Side-chain replacements in a minibinder designed against barstar

A tyrosine on a loop, beside a helical surface rich in aspartates, marked the site on the target, barstar from Crossiella, an inhibitor of the ribonuclease barnase. All structures and outcomes described here were computed predictions, not measurements, and real binding may differ.

Target sequence: MTPVEHVVDGSTLRTGRAALAAFAEALSFPDYFGGNLDALYDCLTDLSWLPAVEHHVHWTHAEVLRRNDPDAFAGISEVLADAVAANPLLTVRVTA

Starting binder sequence: NEEEMEKKAKELAKILNEEELEEVRKAIQRLQNINYKLNRLRKKAKKAGASEEVIEALDDAIQEVKVAKEFLVAVLREAQQ

Modelled complex:
């Protein structure tokens, strides 16, 4: 099965709230998504609304969030790492 | 099974009003919080050297939370039709 590629364009994502919304949009999170780290983790370890294939997420320009909202960057990065460890169909690449 | 879950969700969705549906949405969000907290606890337990039986019990709890969430999500989905 062909993996699905998802891009989170971080070039304008200066707050945790904006970054969470961008992840929700890129991965088509359901409308019950609460816009917080708990919801991000839960949705990334679910993905049942998407095809049952590998999902590759590329977060570009991540330094924008790191510089503007370092606590949010750290929290999201930890959730991404935990979700990848818990979901064998998910991979995440983060670039500056 | 998924078909029986959908039947039960449809039956419940028919009798809930908007206020009660909002409570369902809140319950889903609480289950998301519990799912993440159980994962953090599992990570801590593994790091502390917990037995395979303890890790398996945590995985069972995580699975039960996911099943509960799936039912409530189905209730919301049926209510939107």
């Amino acid at each position: 099965m062909t993996p699905v590629e998802h891009v989170v364009d971080g070039s304008t994502l200066r707050t945790g709230r904006a970054a969470l919304a961008a992840f929700a949009e890129a991965l088509s999170f359901p409308d019950y998504f609460g816009g917080n780290l708990d919801a991000l983790y839960d949705c990334l370890t679910d993905l049942s609304w998407l095809p049952a294939v590998e999902h590759h997420v590329h977060w570009t320009h991540a330094e924008v969030l790191r510089r503007n909202d370092p606590d949010a960057f750290a929290g999201i990065s930890e959730v991404l790492a935990d979700a990848v460890a818990a979901n064998p169909l998910l991979t995440v690449r983060v670039t500056a | 099974n998924e078909e029986e879950m959908e039947k039960k969700a449809k039956e419940l969705a028919k009798i809930l009003n908007e206020e009660e549906l909002e409570e369902v949405r809140k319950a889903i969000q609480r289950l998301q919080n519990i799912n993440y907290k159980l994962n953090r606890l599992r990570k801590k337990a593994k790091k502390a050297g917990a037995s395979e039986e303890v890790i398996e019990a945590l995985d069972d709890a995580i699975q039960e939370v996911k099943v509960a969430k799936e039912f409530l999500v189905a209730v919301l989905r049926e209510a939107q039709q």

The 81-residue binder met the target with its second and third helices. Binder I28, Q29, Q32 and V73 surrounded the loop tyrosine, target Y32, while binder Q32, N35 and K69 converged on target D42. Farther along the second helix, binder Y36 and N39 lay against target Y41. Each candidate was made from, and compared with, the parent sequence, meaning the best design up to that point.

The first candidate, R25H+Y36N+N39E, was a far poorer predicted binder and could not be placed reliably on the target. In the parent sequence, binder Y36 rested against target D38, Y41 and V79, binder N39 hydrogen-bonded to target Y41, and binder R25 had no lasting contact. Asparagine probably could not fill the space of the aromatic ring, and glutamate brought negative charge toward an acidic surface, although these effects were not separated.

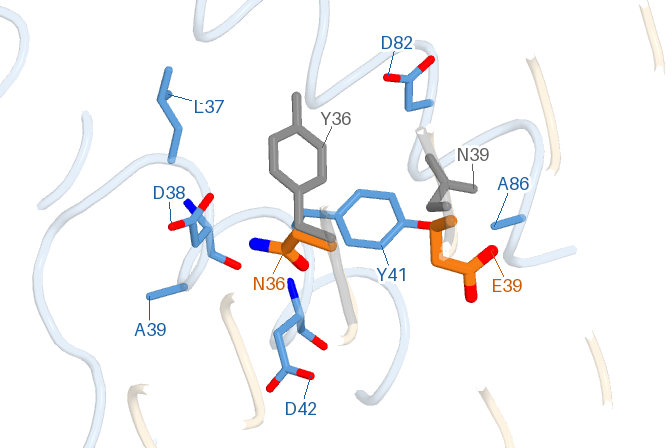
Y36N+N39E overlaid on the parent pose near target D38, Y41 and D82, with old side chains in gray, new ones in orange and target residues in blue. In every panel, a dashed line is a polar contact in that particular model; the description keeps to bonds found in a majority of the models.

N39H+A50V+E56Q left predicted binding about where it was. Binder H39 kept the hydrogen bond and packing with target Y41 and also reached target D82, while binder Y36 gained packing and a hydrogen bond with the same aspartate. Binder positions 50, in a loop, and 56, in the third helix, did not engage the target. The added contacts brought no clear net benefit, and the parent sequence was kept.

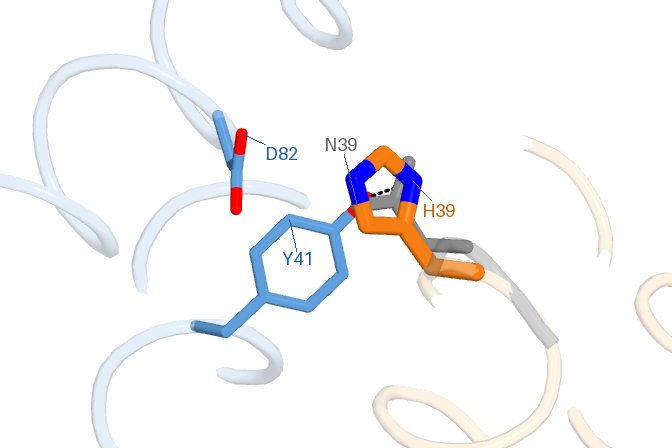
N39H beside target Y41 and D82.

With Q32F+Y36T+Q80K, the design became a much poorer predicted binder, with no dependable pose. Binder Q32 had fitted against target Y32, A39 and D42 and hydrogen-bonded to D42, which a phenylalanine side chain cannot do. Threonine at binder position 36 was much shorter than tyrosine and less suited to a helix. The third replacement removed the glutamine that had hydrogen-bonded to target D31, and its share in the result could not be determined.

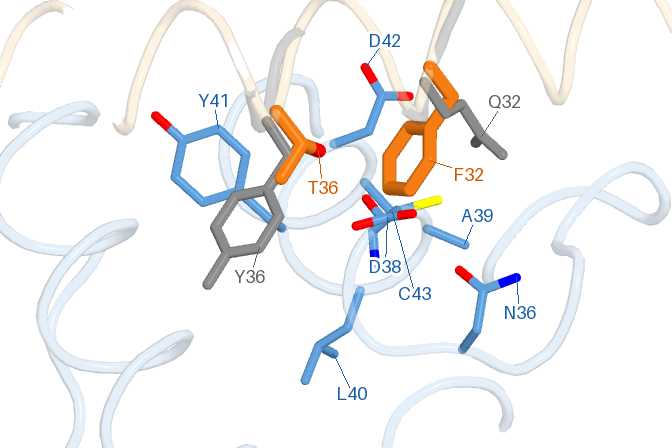
Q32F+Y36T superimposed on the parent pose, with target D38, A39, Y41 and D42.

The candidate I28L+Q32L+N35L was also a far poorer predicted binder, and its position on the target was uncertain. Binder I28 had leaned on target Y32, and the amides of binder Q32 and N35 had both hydrogen-bonded to target D42. Leucine is roughly as large as these amides but has no side-chain donor, so a likely explanation was that the carboxylate would be covered while losing polar partners.

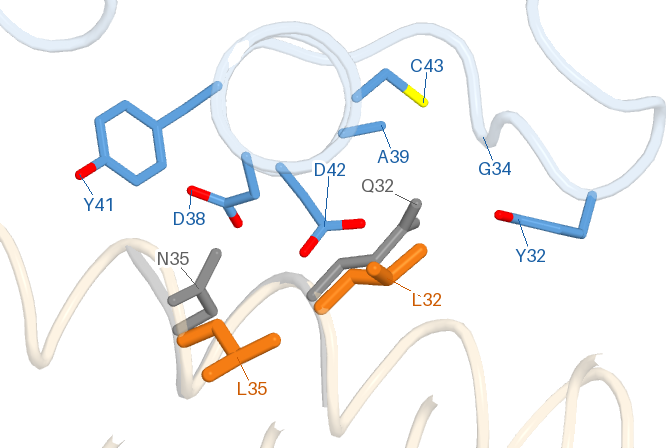
Q32L+N35L laid over the parent pose near target Y32, A39 and D42.

Q32L+Y36L+V73W gave a much poorer predicted binder that lacked a convincing pose. Leucine could reproduce neither the hydrogen bond from binder Q32 to target D42 nor the flat ring that binder Y36 set against target D38, Y41 and V79. On the third helix, binder V73 had touched target Y32, and the much larger tryptophan may have crowded that residue. Added hydrophobicity did not appear to substitute for shape and polarity.

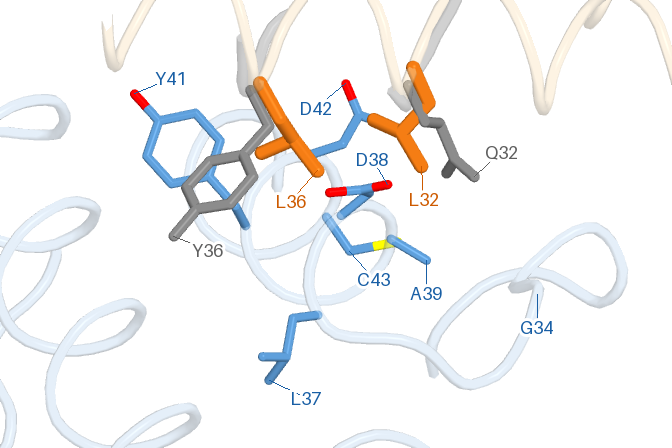
Q32L+Y36L on the parent pose, among target D38, A39, Y41 and D42.

E22N+N39H+Q80K was a better predicted binder and became the parent sequence. Near the end of the third helix, binder K80 formed a salt bridge with target D31 in place of the glutamine's hydrogen bond. Binder H39 again held target Y41 and reached D82, and binder Y36 again gained packing and a hydrogen bond with target D82. Binder position 22 made no steady contact, but E22N removed a negative charge. Because N39H had earlier appeared in a neutral candidate, the shift toward positive charge may have helped against this acidic site, although no replacement was tested alone.

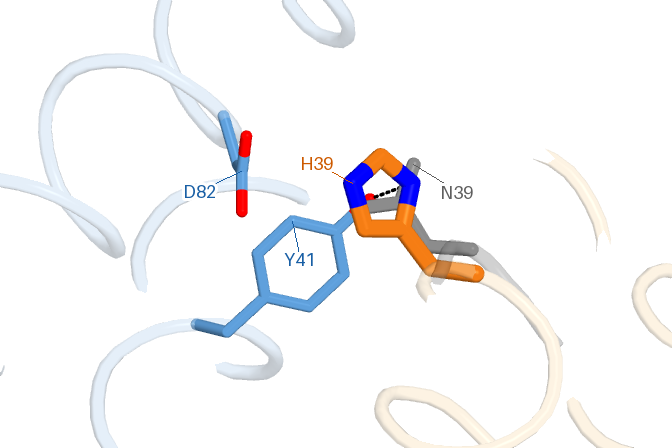
N39H with target Y41 and D82.

Next, Q29Y+Q32H+K69Y proved a far poorer predicted binder, for which no trustworthy complex emerged. Binder Q29 had hydrogen-bonded to the backbone of target Y32 and lain against G34, binder Q32 had bonded to target D42, and binder K69 had formed salt bridges with target D42 and D46. Rigid rings probably could not follow the paths of these flexible polar side chains, and tyrosine lacked the lysine's charge.

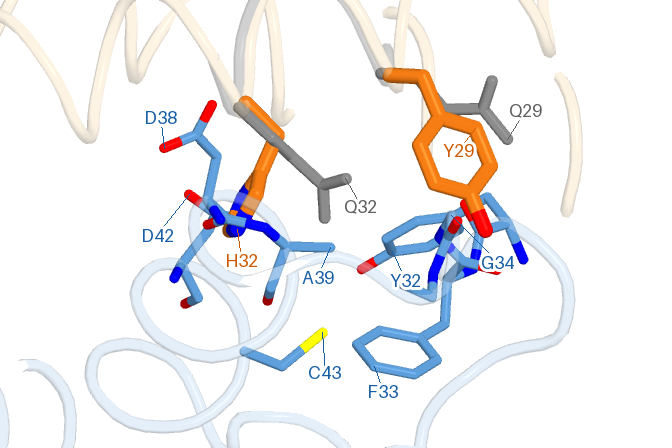
Q29Y+Q32H overlaid on the parent pose beside target Y32, G34 and D42.

The combination I28V+Y36K+K80F was a much poorer predicted binder and had no well-defined pose. Valine shortened a side chain that touched target Y32, and phenylalanine could not form the salt bridge to target D31. Lysine at binder position 36 offered a charge complementary to target D38 and D82, but gave up the ring that also covered target Y41 and V79. This suggested, without isolating the effect, that charge could not replace aromatic packing there.

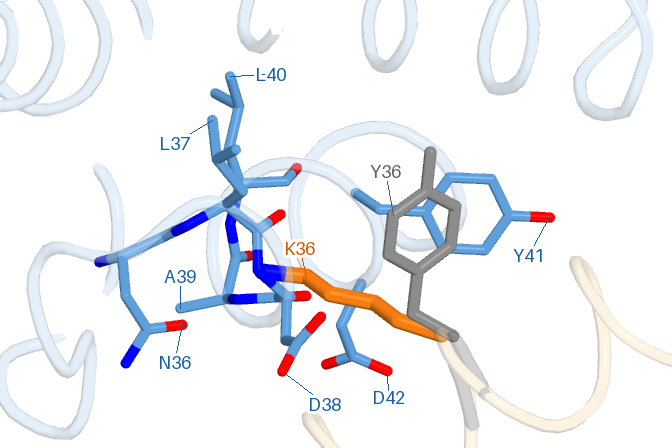
Y36K placed on the parent pose near target D38, Y41 and D42.

N33H+H39R+K69H produced a far poorer predicted binder whose placement was unreliable. Binder N33 had hydrogen-bonded to target D38, and binder H39 had sat against target Y41 and D82; both received larger side chains. Histidine at binder position 69, shorter than lysine and mostly uncharged at neutral pH, was unlikely to maintain the salt bridges to target D42 and D46. That loss was a plausible contributor, shared with the candidate containing K69Y.

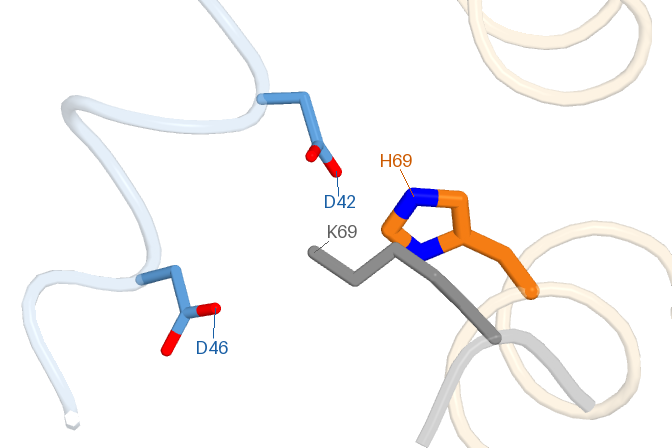
K69H with target D42 and D46.

For Y36N+L76M+K80P, the result was a much poorer predicted binder with no settled pose. The replacement at binder position 36 removed the ring that spanned target D38, Y41, V79 and D82, whereas binder L76 had only grazed target Y32. Proline removed the charge paired with target D31 and may also have disturbed the end of the binder's third helix.

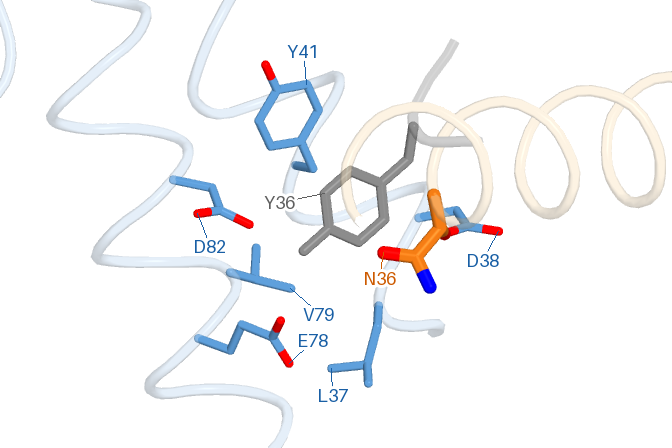
Y36N among target D38, Y41, V79 and D82.

K47E+E70K+R77E yielded a better predicted binder, and all three replacements were carried forward. Binder position 47 lay in the second helix and positions 70 and 77 in the third, and none contacted the target consistently before or after its charge was reversed. The contacts therefore did not explain the gain. A more favorable arrangement of charges within the binder was one possibility.

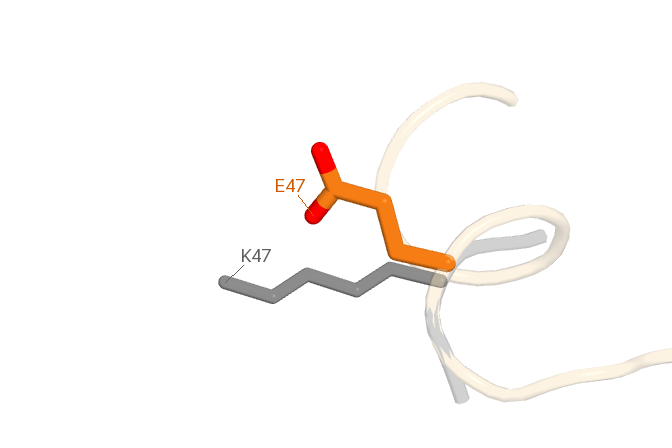
K47E, with no target residue close enough to be drawn.

K8L+K46I+E56Q was neither a clearly better nor a clearly poorer predicted binder, and was not adopted. It exchanged a charged residue for an uncharged one in each binder helix. Neither the old nor the new side chains engaged the target, consistent with tolerance at these positions.

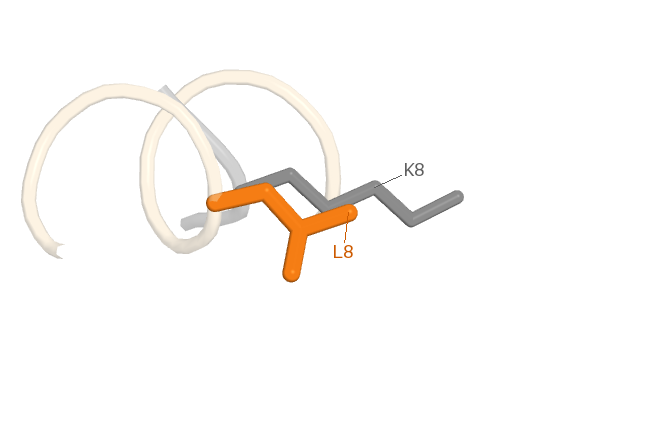
K8L in the binder, with no target residue nearby.

The related candidate K46I+E56Q+Q63E was about as good a predicted binder as the parent sequence, which stayed in place. None of the replaced positions had a steady partner on the target. Elsewhere, the salt bridge between binder K80 and target D31 disappeared without evident cost, suggesting that this pair was not essential.

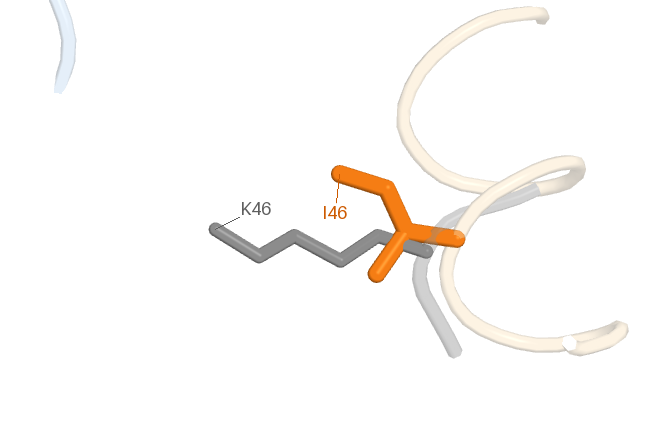
K46I, with no target residue within drawing range.

Q32F+N33H+Y36D made the design a far poorer predicted binder, without a credible bound arrangement. The replacements altered adjacent turns of the second helix, where binder Q32 had hydrogen-bonded to target D42, binder N33 to target D38 and binder Y36 to target D82. Aspartate at binder position 36 both removed the ring and would have put a negative charge near target D38 and D82, so repulsion probably added to the lost packing and hydrogen bonds.

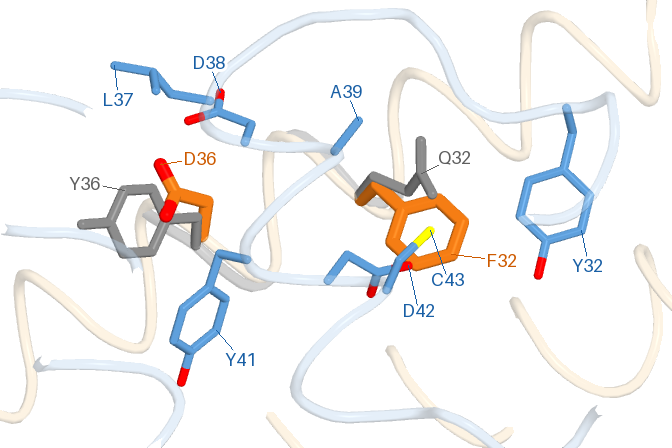
Q32F+Y36D superimposed on the parent pose near target Y32, D38, Y41 and D42.

H39R+K43D+K80Y was a poorer predicted binder, although it retained a defined pose. Binder R39 preserved the hydrogen bond and packing with target Y41, formed a salt bridge with target D82 and hydrogen-bonded to its backbone. In contrast, binder D43 lost the lysine's salt bridge to target D82, and binder Y80 lost contact with target D31. The arginine thus seemed to be accommodated, and the decline more likely reflected the lost lysines, particularly the charge reversal near target D82.

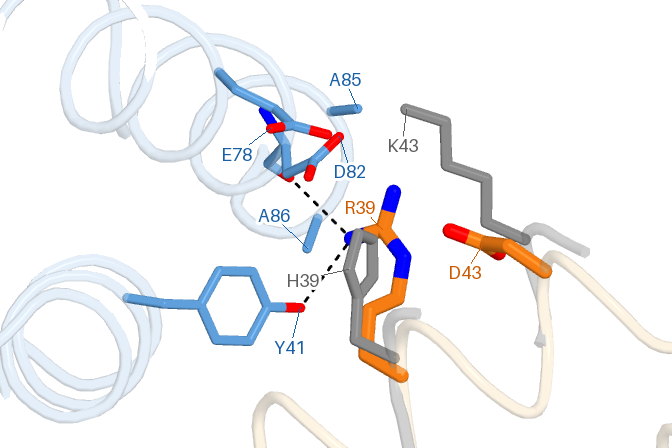
H39R+K43D beside target Y41, E78 and D82.

K8L+R25K+I34A was a better predicted binder and replaced the parent sequence. Binder K25 lay against target Y32, where arginine had made no persistent contact; the methylene chain of lysine is well suited to resting on an aromatic ring. Binder positions 8 and 34 remained out of contact. Meanwhile, binder Q32 gained a hydrogen bond to the backbone of target G34, and binder N33 lost its hydrogen bond to target D38. A closer fit around the target loop may have explained the gain, but R25K could not be credited apart from its companions.

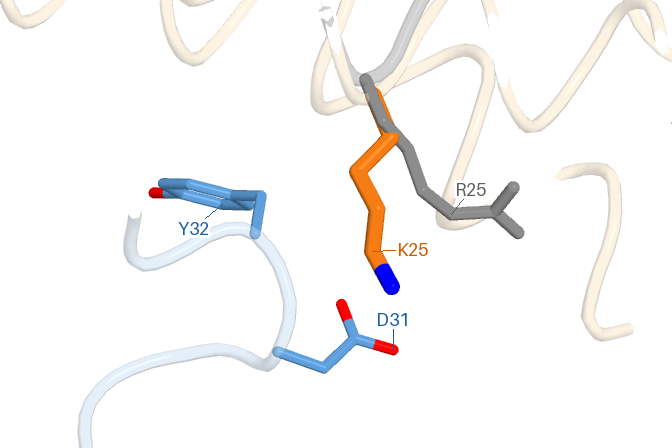
R25K next to target D31 and Y32.

N35A+K37E+R40M was a much poorer predicted binder and could not be positioned with confidence. In the parent sequence, binder N35 hydrogen-bonded to target D42, while binder K37 and R40 formed salt bridges with target D38 and E78, respectively. Alanine and methionine could not supply these polar interactions, and glutamate would have faced a like charge. Stripping partners from the target's carboxylates was the likely cause.

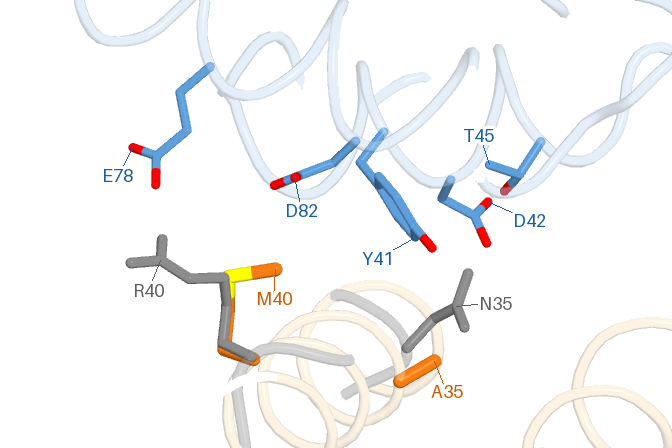
N35A+R40M laid over the parent pose near target Y41, D42 and E78.

The best design overall came from the K8L+R25K+I34A candidate. Relative to the start, it carried K8L+E22N+R25K+I34A+N39H+K47E+E70K+R77E+Q80K, and it was a far better predicted binder with a confidently modelled interface.

Final binder sequence: NEEEMEKLAKELAKILNEEELNEVKKAIQRLQNANYKLHRLRKKAKEAGASEEVIEALDDAIQEVKVAKKFLVAVLEEAKQ

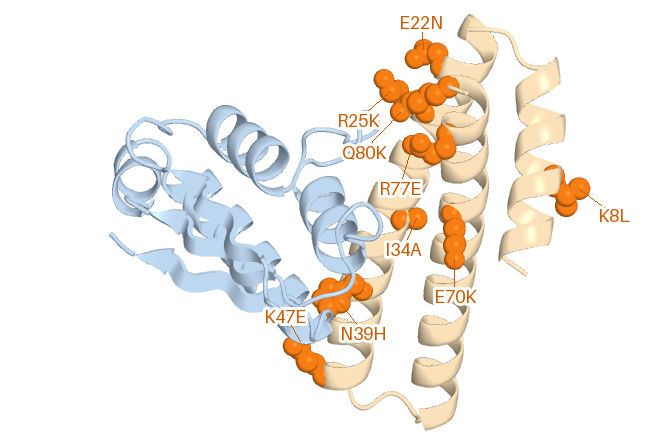
The whole final complex, with the target in pale blue, the binder in pale orange and side chains that differ from the start as orange spheres.

Taken together, the predictions favored an aromatic anchor flanked by hydrogen-bond donors and positive charges. The apparent anchor was tyrosine at binder position 36, covering target D38, Y41 and V79 and bonding to D82. Beside it, target D42 was best served by the amides of binder Q32 and N35 and by binder K69, which also reached target D46. Every candidate that altered one of these four binder positions was a far poorer predicted binder, although each carried other replacements too.

Around this center, the favored design enclosed target Y32 with the aliphatic parts of binder K25, I28 and V73 and a backbone hydrogen bond from binder Q29. Binder position 39 suited a polar side chain able to bond to target Y41, with histidine in the best design. Basic residues at binder positions 37, 40 and 43 matched target D38, E78 and D82, while the pairing of binder K80 with target D31 seemed more dispensable. Positions away from the interface tolerated change and sometimes accompanied gains. The predictions argued against exchanging the binder's central tyrosine for a nonaromatic residue, replacing the partners of target D42 with hydrophobic or ring-bearing side chains, and placing acidic residues opposite the target's carboxylates.